A tryptophan in a loop of the target, chloroplastic NAD(P)H-quinone oxidoreductase subunit J, marked a site that also took in a helix rich in valine, isoleucine and tyrosine. The binder was a helical minibinder of 65 residues. All structures here were modelled, so every effect on binding is a prediction rather than a measurement.

Target sequence: MRGPLSAWLVKHGLVHRSLGFDYQGIETLQIKPEDWHSIAVILYVYGYNYLRSQCAYDVAPGGLLASIYHLTRIEYGILDQPEEVCIKVFAPRKNPRIPSVFWVWKSADFQERESYDMLGISYDNHPRLKRILMPESWIGWPLRKDYIAPNFYEIQDAH

Starting binder: PSEEMEREIEKVVALILKFKEENRDRRPKVLDRFIQKAHKYDMSTVEGLKQLFKDLEELREELKQ

Predicted complex (target, then binder):
């Protein structure tokens, strides 16, 4: 079932796919990487001024990577009733590129860096896209489902 | 949002879409300049949206060459 944000986006000819509502009743949309940056700007103006979280995951071995955004619309709603939406942006496992939303919501800074560090998603136009959890010399993307850790003893001793 | 707020939001969205079409080859940099102007204003007020629209029209005219 299409939610109110999806209906509004359709009205404005903004390309997306409605994924309905999740188990918590949060309207969920899929947006392609090439459409995401401009829609993010529009969502900010529409009142989604708070990025509650950004995270990423590996959908399946040999499949897509996903970047997930939870946005909150604070200024127009009753604070007891969530005006939250979830945006999913999928990228291919090979050369995964998604536009950064750092310039839209500054709180995305370290969360995009964490997603890059763990999964290897390049967030285009992020001002400082560098590893934040693993050492800069680390090879590979630890949260990918096909990742093979080099040595458990060395992981514990890495300082 | 009020009917007046909705009309002002619609104007800004229409301008964003026109801006995007006019600047296809440099879209990410141009939209980032756009959104940085939006951070200066209160998007929850009609006055903030009107001021944003004015600044964005000026940016759009500047970028036409």
């Amino acid at each position: 079932m299409r939610g109110p944000l999806s209906a509004w986006l359709v009205k404005h000819g903004l390309v997306h796919r409605s994924l309905g509502f999740d188990y918590q009743g949060i309207e969920t949309l899929q947006i392609k990487p090439e459409d995401w940056h401009s829609i993010a700007v529009i969502l900010y103006v529409y009142g989604y001024n708070y990025l509650r979280s950004q995270c990423a995951y590996d959908v399946a071995p040999g499949g897509l990577l996903a970047s997930i955004y939870h946005l909150t619309r604070i200024e127009y709603g009753i604070l007891d009733q969530p005006e939250e939406v979830c945006i999913k942006v999928f990228a291919p496992r090979k050369n995964p590129r998604i536009p950064s939303v750092f310039w839209v919501w500054k709180s995305a800074d370290f969360q995009e860096r964490e997603s890059y560090d763990m999964l290897g998603i390049s967030y285009d136009n992020h001002p400082r896209l560098k590893r934040i959890l693993m050492p800069e010399s680390w090879i590979g993307w630890p949260l990918r489902k096909d990742y093979i850790a080099p040595n458990f003893y060395e992981i514990q001793d890495a300082h | 949002p009020s009917e007046e707020m909705e009309r002002e939001i619609e104007k800004v969205v229409a301008l964003i879409l026109k801006f995007k079409e006019e600047n296809r080859d440099r879209r990410p940099k141009v939209l980032d300049r756009f959104i940085q102007k939006a951070h200066k204003y209160d998007m929850s007020t009609v006055e903030g949206l009107k001021q944003l629209f004015k600044d964005l029209e000026e940016l759009r005219e500047e970028l036409k060459q």

At the start, the binder's first helix laid Ile9, Val12, Val13, Ile16 and Leu17 across target Trp8, Ile42, Val45 and Tyr46. Its second helix reached the loop tryptophan, Trp103, with binder Ile35 lying among that residue and target Val41, Tyr44 and Val104.

## Candidate 1: Val13Leu

After Val13Leu, the predicted affinity for the target was lower than the starting design's. In the first helix, valine had rested against target Trp8 and Ile42. Leucine kept both and reached target His12, but binder Leu17 lost touch with target Ile42. The longer side chain may have disturbed its neighbour's fit.

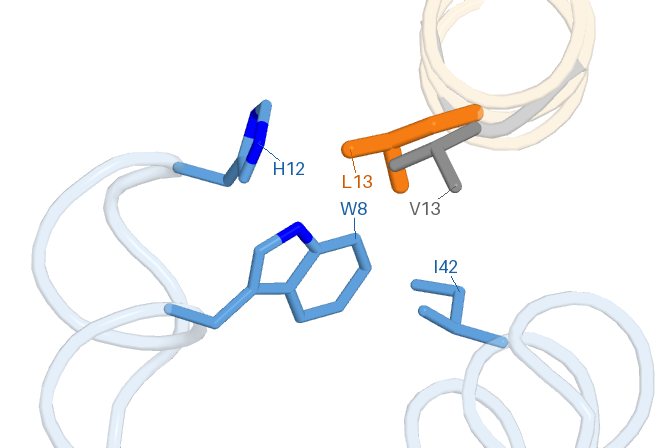
Val13Leu beside target Trp8, His12 and Ile42, with the old side chain gray, the new one orange and target residues blue. Throughout, dashed lines are the polar contacts of just the one model drawn; some don't hold up in repeat predictions, and the text doesn't count them.

## Candidate 2: Glu10Asp, Leu31Ala and Met43Leu

Together, Glu10Asp, Leu31Ala and Met43Leu were about neutral for predicted binding and were not kept. Binder Asp10 retained the salt bridge to target Lys11 and added a hydrogen bond to target His12, while binder Leu43 sat more closely on target Tyr44 and Val45. Alanine gave up most of binder Leu31's contact with target His37 and Ser38. Gains and losses may have cancelled.

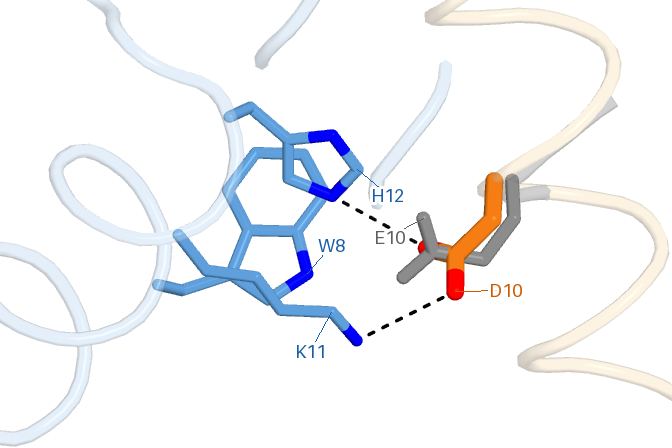
Glu10Asp with target Trp8, Lys11 and His12.

## Candidate 3: Ile16Glu, Arg27Asn and Asp32Gln

In simulations of the complex, the variant with Ile16Glu, Arg27Asn and Asp32Gln was predicted to bind far less favorably than the running best and could not be placed reliably. Binder Ile16 had covered target Ile42, binder Asp32 had hydrogen-bonded to target His37 and Asn125, and binder Arg27 had lacked a steady partner. A charge facing isoleucine was a plausible cause, though no change was isolated.

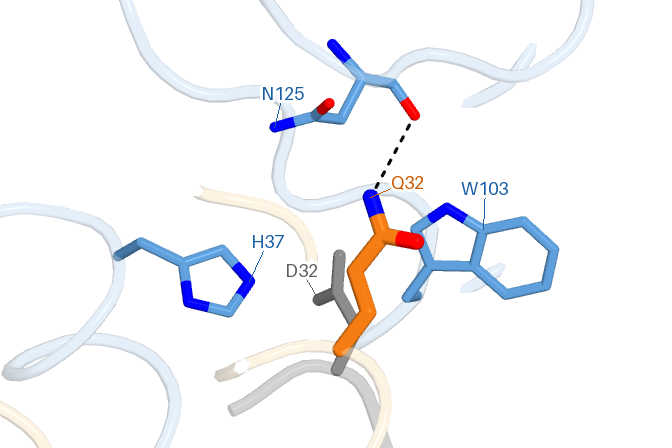
Asp32Gln with target His37, Trp103 and Asn125.

## Candidate 4: Ala38Gln

The prediction for Ala38Gln placed it below the running best. This second-helix alanine had only grazed target Tyr44. Glutamine made fuller contact with the ring, but binder Ile35 lost it, and binder Phe34 left target Val41. The larger side chain seemed to win its contact at the expense of existing nonpolar packing.

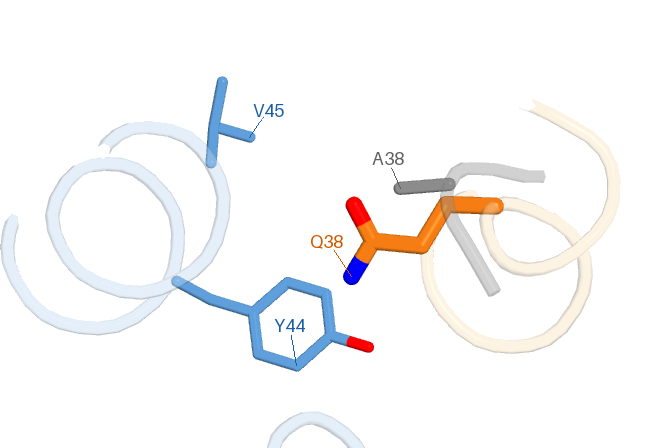
Ala38Gln with target Tyr44 and Val45.

## Candidate 5: Leu31Pro

After Leu31Pro, the modelled affinity was far lower. Leucine had lain against target His37 and Ser38, whereas proline held no lasting contact. Even the first helix suffered, with binder Val13 leaving target Trp8 and binder Leu17 leaving target Ile42. Proline cannot donate a backbone hydrogen bond and may have distorted the second helix.

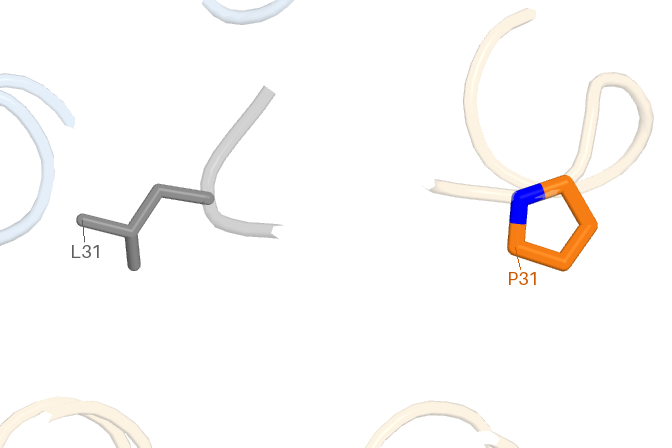
Leu31Pro, with the old binder laid onto the new pose and no target residue near enough to draw.

## Candidate 6: Glu10Asn

Glu10Asn amounted to a neutral change for predicted binding, so the starting design stayed. Asparagine remained against target His12 and formed a hydrogen bond to it, but lacked the charge for glutamate's salt bridge with target Lys11. One polar interaction apparently paid for the other.

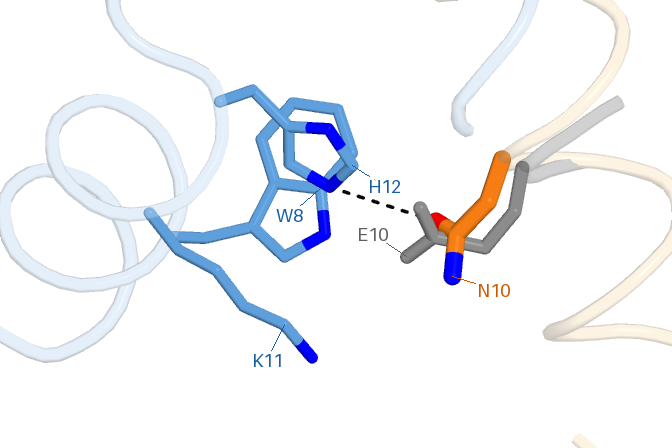
Glu10Asn with target Trp8, Lys11 and His12.

## Candidate 7: Leu17Pro

From the simulations, the Leu17Pro variant was expected to bind far less favorably than the running best. Leucine had leaned on target Ile42, and with proline no dependable arrangement of the complex emerged. The change probably both removed useful hydrophobic surface and disrupted the first helix.

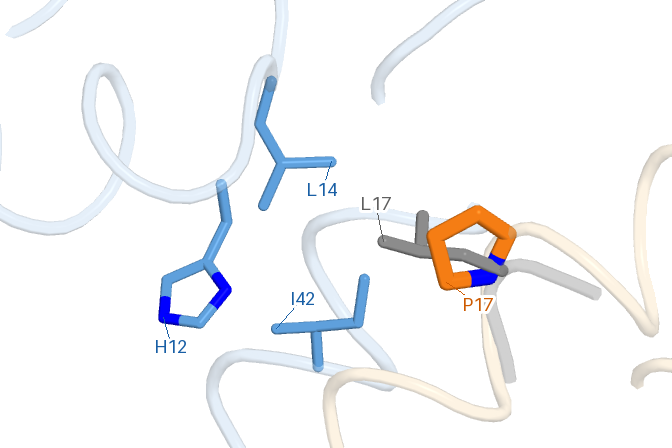
Leu17Pro laid onto the earlier design's pose, with target His12, Leu14 and Ile42.

## Candidate 8: Glu10Asp

The computed result put Glu10Asp alone above the running best, and it was carried forward. Aspartate, one carbon shorter than glutamate, kept the salt bridge to target Lys11 and the contact with target His12 while adding a hydrogen bond to that histidine. Glutamate and asparagine had each made only one of these polar interactions, so having both likely explained the gain. The companion changes in candidate 2 had apparently offset it.

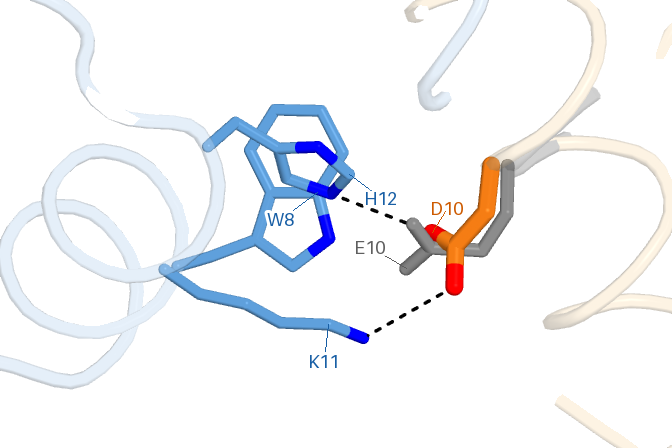
Glu10Asp beside target Trp8, Lys11 and His12.

## Candidate 9: Met5His

After Met5His, the expected affinity was higher, and the change was kept. Methionine, early in the first helix, had found no regular partner, whereas histidine settled against target Tyr76. Contact between the two rings plausibly extended the interface enough to outweigh binder Phe34 parting from target Val45.

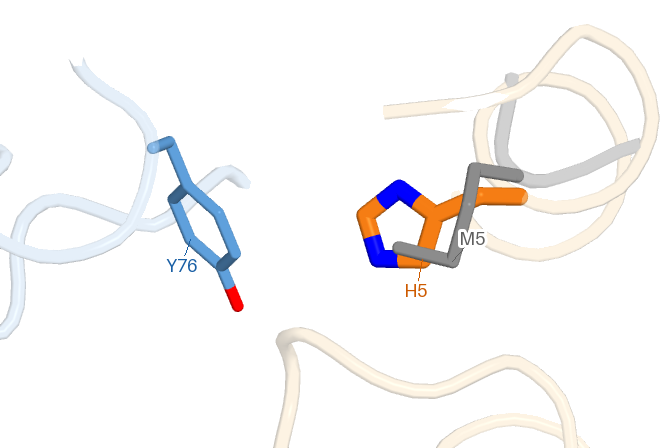
Met5His with target Tyr76.

## Candidate 10: Val12Lys

Val12Lys was a large downgrade to predicted binding. The first-helix valine had met target Val45, a match of two small nonpolar side chains. The lysine variant had no trustworthy docked position, perhaps because a long, charged side chain was costly to bury there.

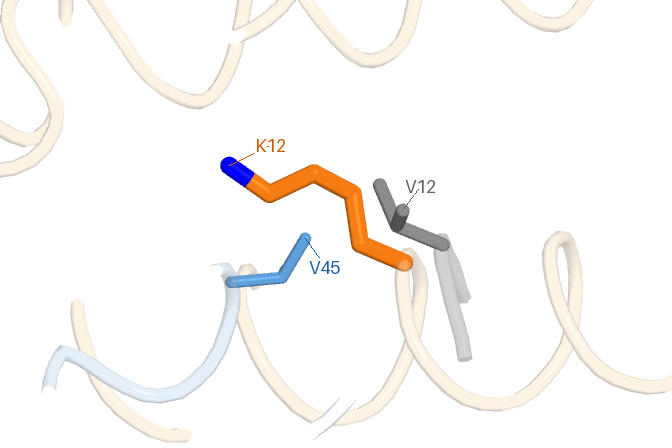
Val12Lys with target Val45.

## Candidate 11: Asp32Ile

In simulations of the complex, the Asp32Ile variant was predicted to bind more favorably than the running best and replaced it. Isoleucine stayed against target Trp103 but gave up aspartate's hydrogen bonds to target His37 and Asn125. Binder Lys20 also let go of target Ser38. A nonpolar side chain probably suited the broad indole ring better, and hydrogen bonds that compete with water may have been worth little.

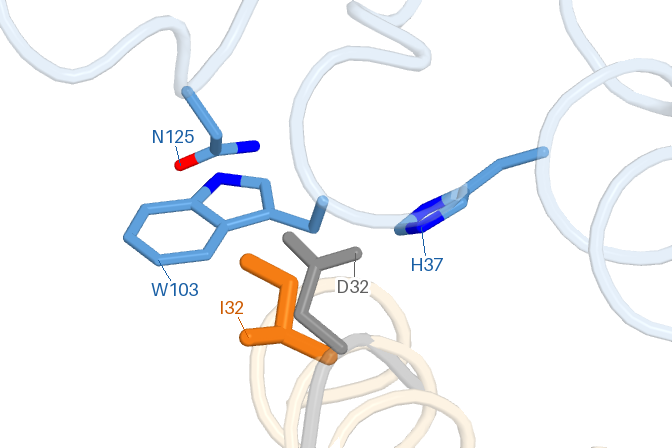
Asp32Ile with target His37, Trp103 and Asn125.

## Candidate 12: Met43Leu

Modelling placed Met43Leu about level with the running best, and methionine stayed. By now this loop residue lay against target Tyr44 and Val45, and leucine did the same. Either hydrophobic side chain seemed adequate to cover the patch.

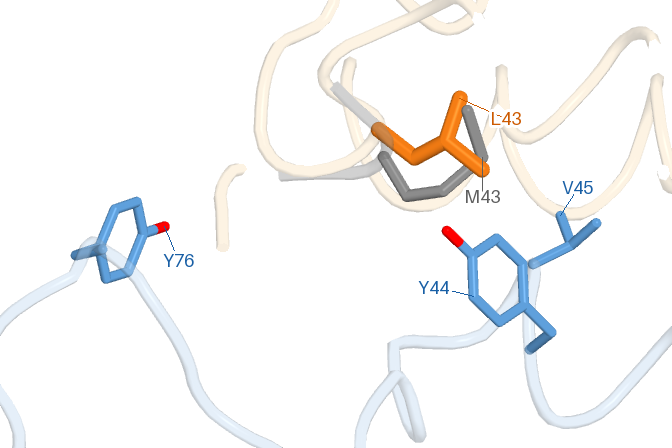
Met43Leu with target Tyr44, Val45 and Tyr76.

## Candidate 13: Leu31Lys, Ile32Lys and Leu52Ile

After Leu31Lys, Ile32Lys and Leu52Ile, the predicted affinity was far lower. The lysines still touched target His37 and Trp103 respectively, while position 52 in the third helix lost its faint contact with target Val45. Binder Ile35 and Ala38 both came off target Tyr44, although binder Lys20 gained a salt bridge to target Asp35. Two adjacent positive charges may have unsettled the second helix's packing, but the three effects could not be separated.

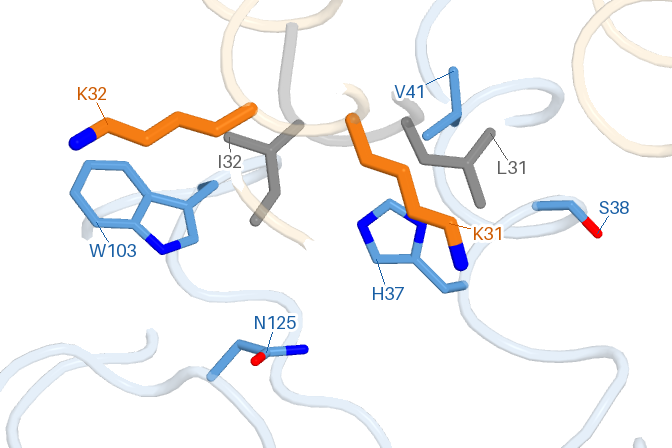
Leu31Lys and Ile32Lys with target His37, Ser38, Val41, Trp103 and Asn125.

## Candidate 14: Ala38Trp

Ala38Trp was a severe downgrade to modelled binding. Where alanine had met only target Tyr44, tryptophan also covered target Val41 and Val45. However, binder Ile35 lost that tyrosine, and binder His39 lost its hydrogen bond to the backbone of target Val104. As with glutamine, extra bulk here appeared to displace better-fitting neighbours.

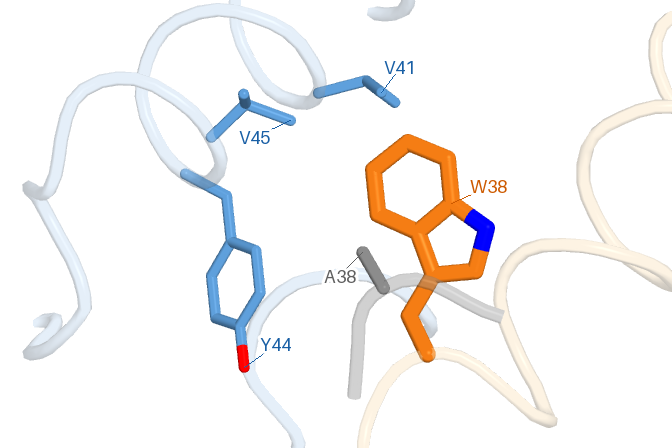
Ala38Trp with target Val41, Tyr44 and Val45.

## Candidate 15: Ser44Gly

In simulations, the Ser44Gly variant was predicted to bind about as favorably as the running best and was not adopted. The loop serine had rested on target Tyr76, which glycine only brushed, while binder Leu31 picked up target Val41. The serine's contact seemed minor or easily compensated.

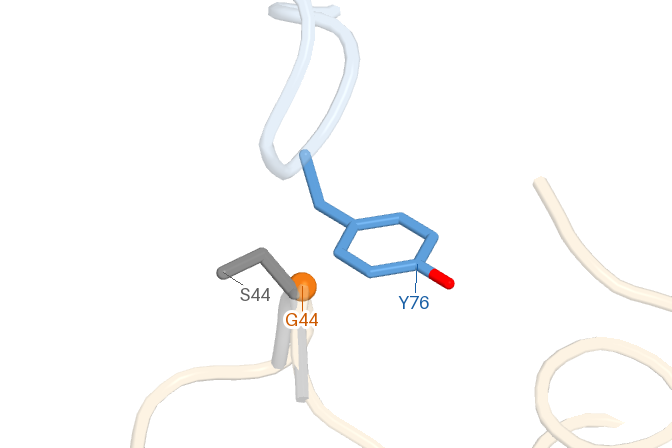
Ser44Gly with target Tyr76.

## Candidate 16: Glu6Trp

The prediction for Glu6Trp fell below the running best. Glutamate had made no consistent contact from its place in the first helix. Tryptophan reached target Tyr46, but binder Ile9 lost that same ring, suggesting that the new contact displaced a more useful one.

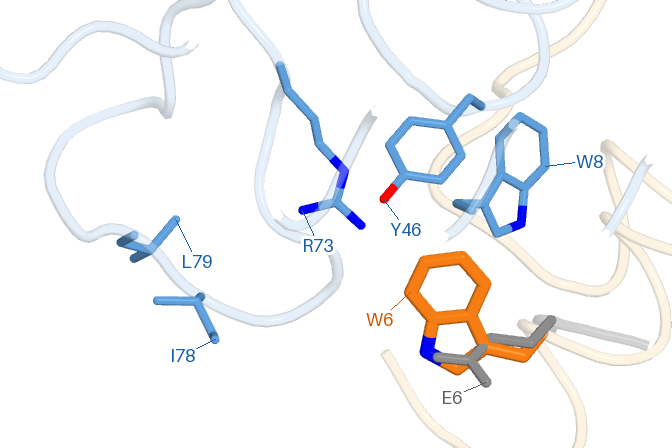
Glu6Trp with target Trp8, Tyr46, Arg73, Ile78 and Leu79.

## Candidate 17: Leu17Asp

After Leu17Asp, the computed affinity was far lower. Leucine had nestled against target Leu14 and Ile42. Aspartate instead formed a salt bridge with target Lys106, and the binder shifted on the target. The ion pair apparently could not replace the hydrophobic packing, consistent with the earlier cost of losing this leucine to proline.

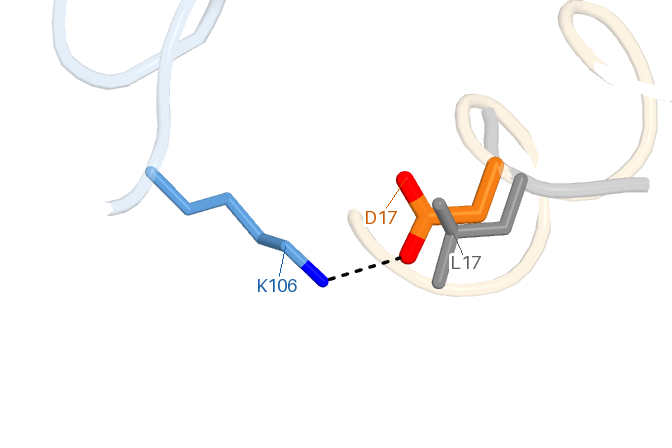
Leu17Asp with target Lys106, the old binder laid onto the new pose.

## Candidate 18: Phe19Ile, Phe34Ile and Asp42Ile

Together, Phe19Ile, Phe34Ile and Asp42Ile were an upgrade to predicted binding, and all were kept. None of the three positions had a steady target contact in the running best. Afterwards only binder Ile34 reached the target, skimming its Val41, which binder Leu31 now also met. These small differences did not clearly explain the gain, and no single change could be credited.

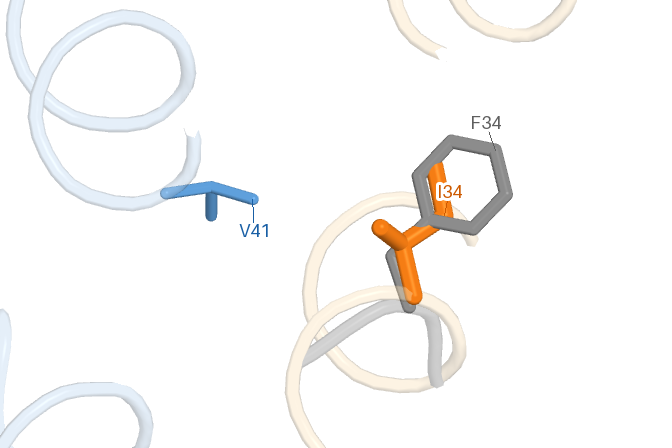
Phe34Ile with target Val41.

The best design overall was candidate 18, carrying Met5His, Glu10Asp, Phe19Ile, Asp32Ile, Phe34Ile and Asp42Ile. It was predicted to bind far better than the start, with a confidently modelled interface.

Final binder: PSEEHEREIDKVVALILKIKEENRDRRPKVLIRIIQKAHKYIMSTVEGLKQLFKDLEELREELKQ

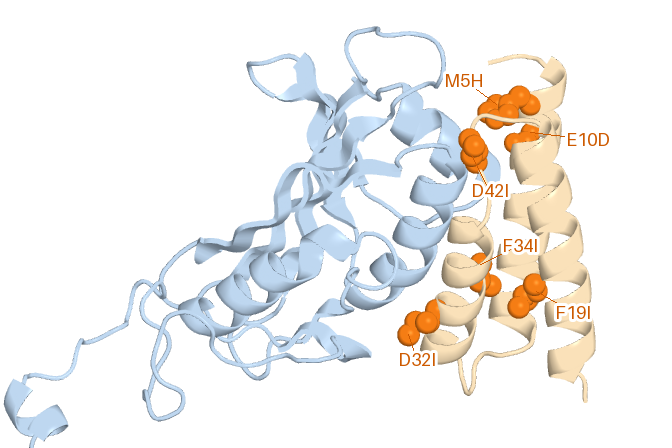
The whole final complex, with the target pale blue, the binder pale orange and side chains that differ from the start as orange spheres.

The predictions favored a largely hydrophobic face built from two intact helices. On the first, binder Ile9, Val12, Val13, Ile16 and Leu17 covered target Trp8, Leu14, Ile42, Val45 and Tyr46, with valine preferred to leucine at binder position 13. Aspartate at binder position 10 served both Lys11 and His12 of the target. Histidine was favored at binder position 5, although its contact with target Tyr76 was not evident in the final model.

On the second helix, the predictions favored binder Leu31 against target His37, Ser38 and Val41, isoleucine at binder position 32 against target Trp103, and a small residue at binder position 38. That arrangement kept binder Ile35 and His39 on target Tyr44 and Val104. The binder's following loop was more forgiving, accepting methionine or leucine at 43 and serine or glycine at 44.

The models argued against proline in either helix, charge at binder positions 12 and 17, and bulk at 6 or 38 that took contacts from neighbours. Charge at binder position 16 and lysines at 31 and 32 were also suspect, though they were tested only alongside other changes.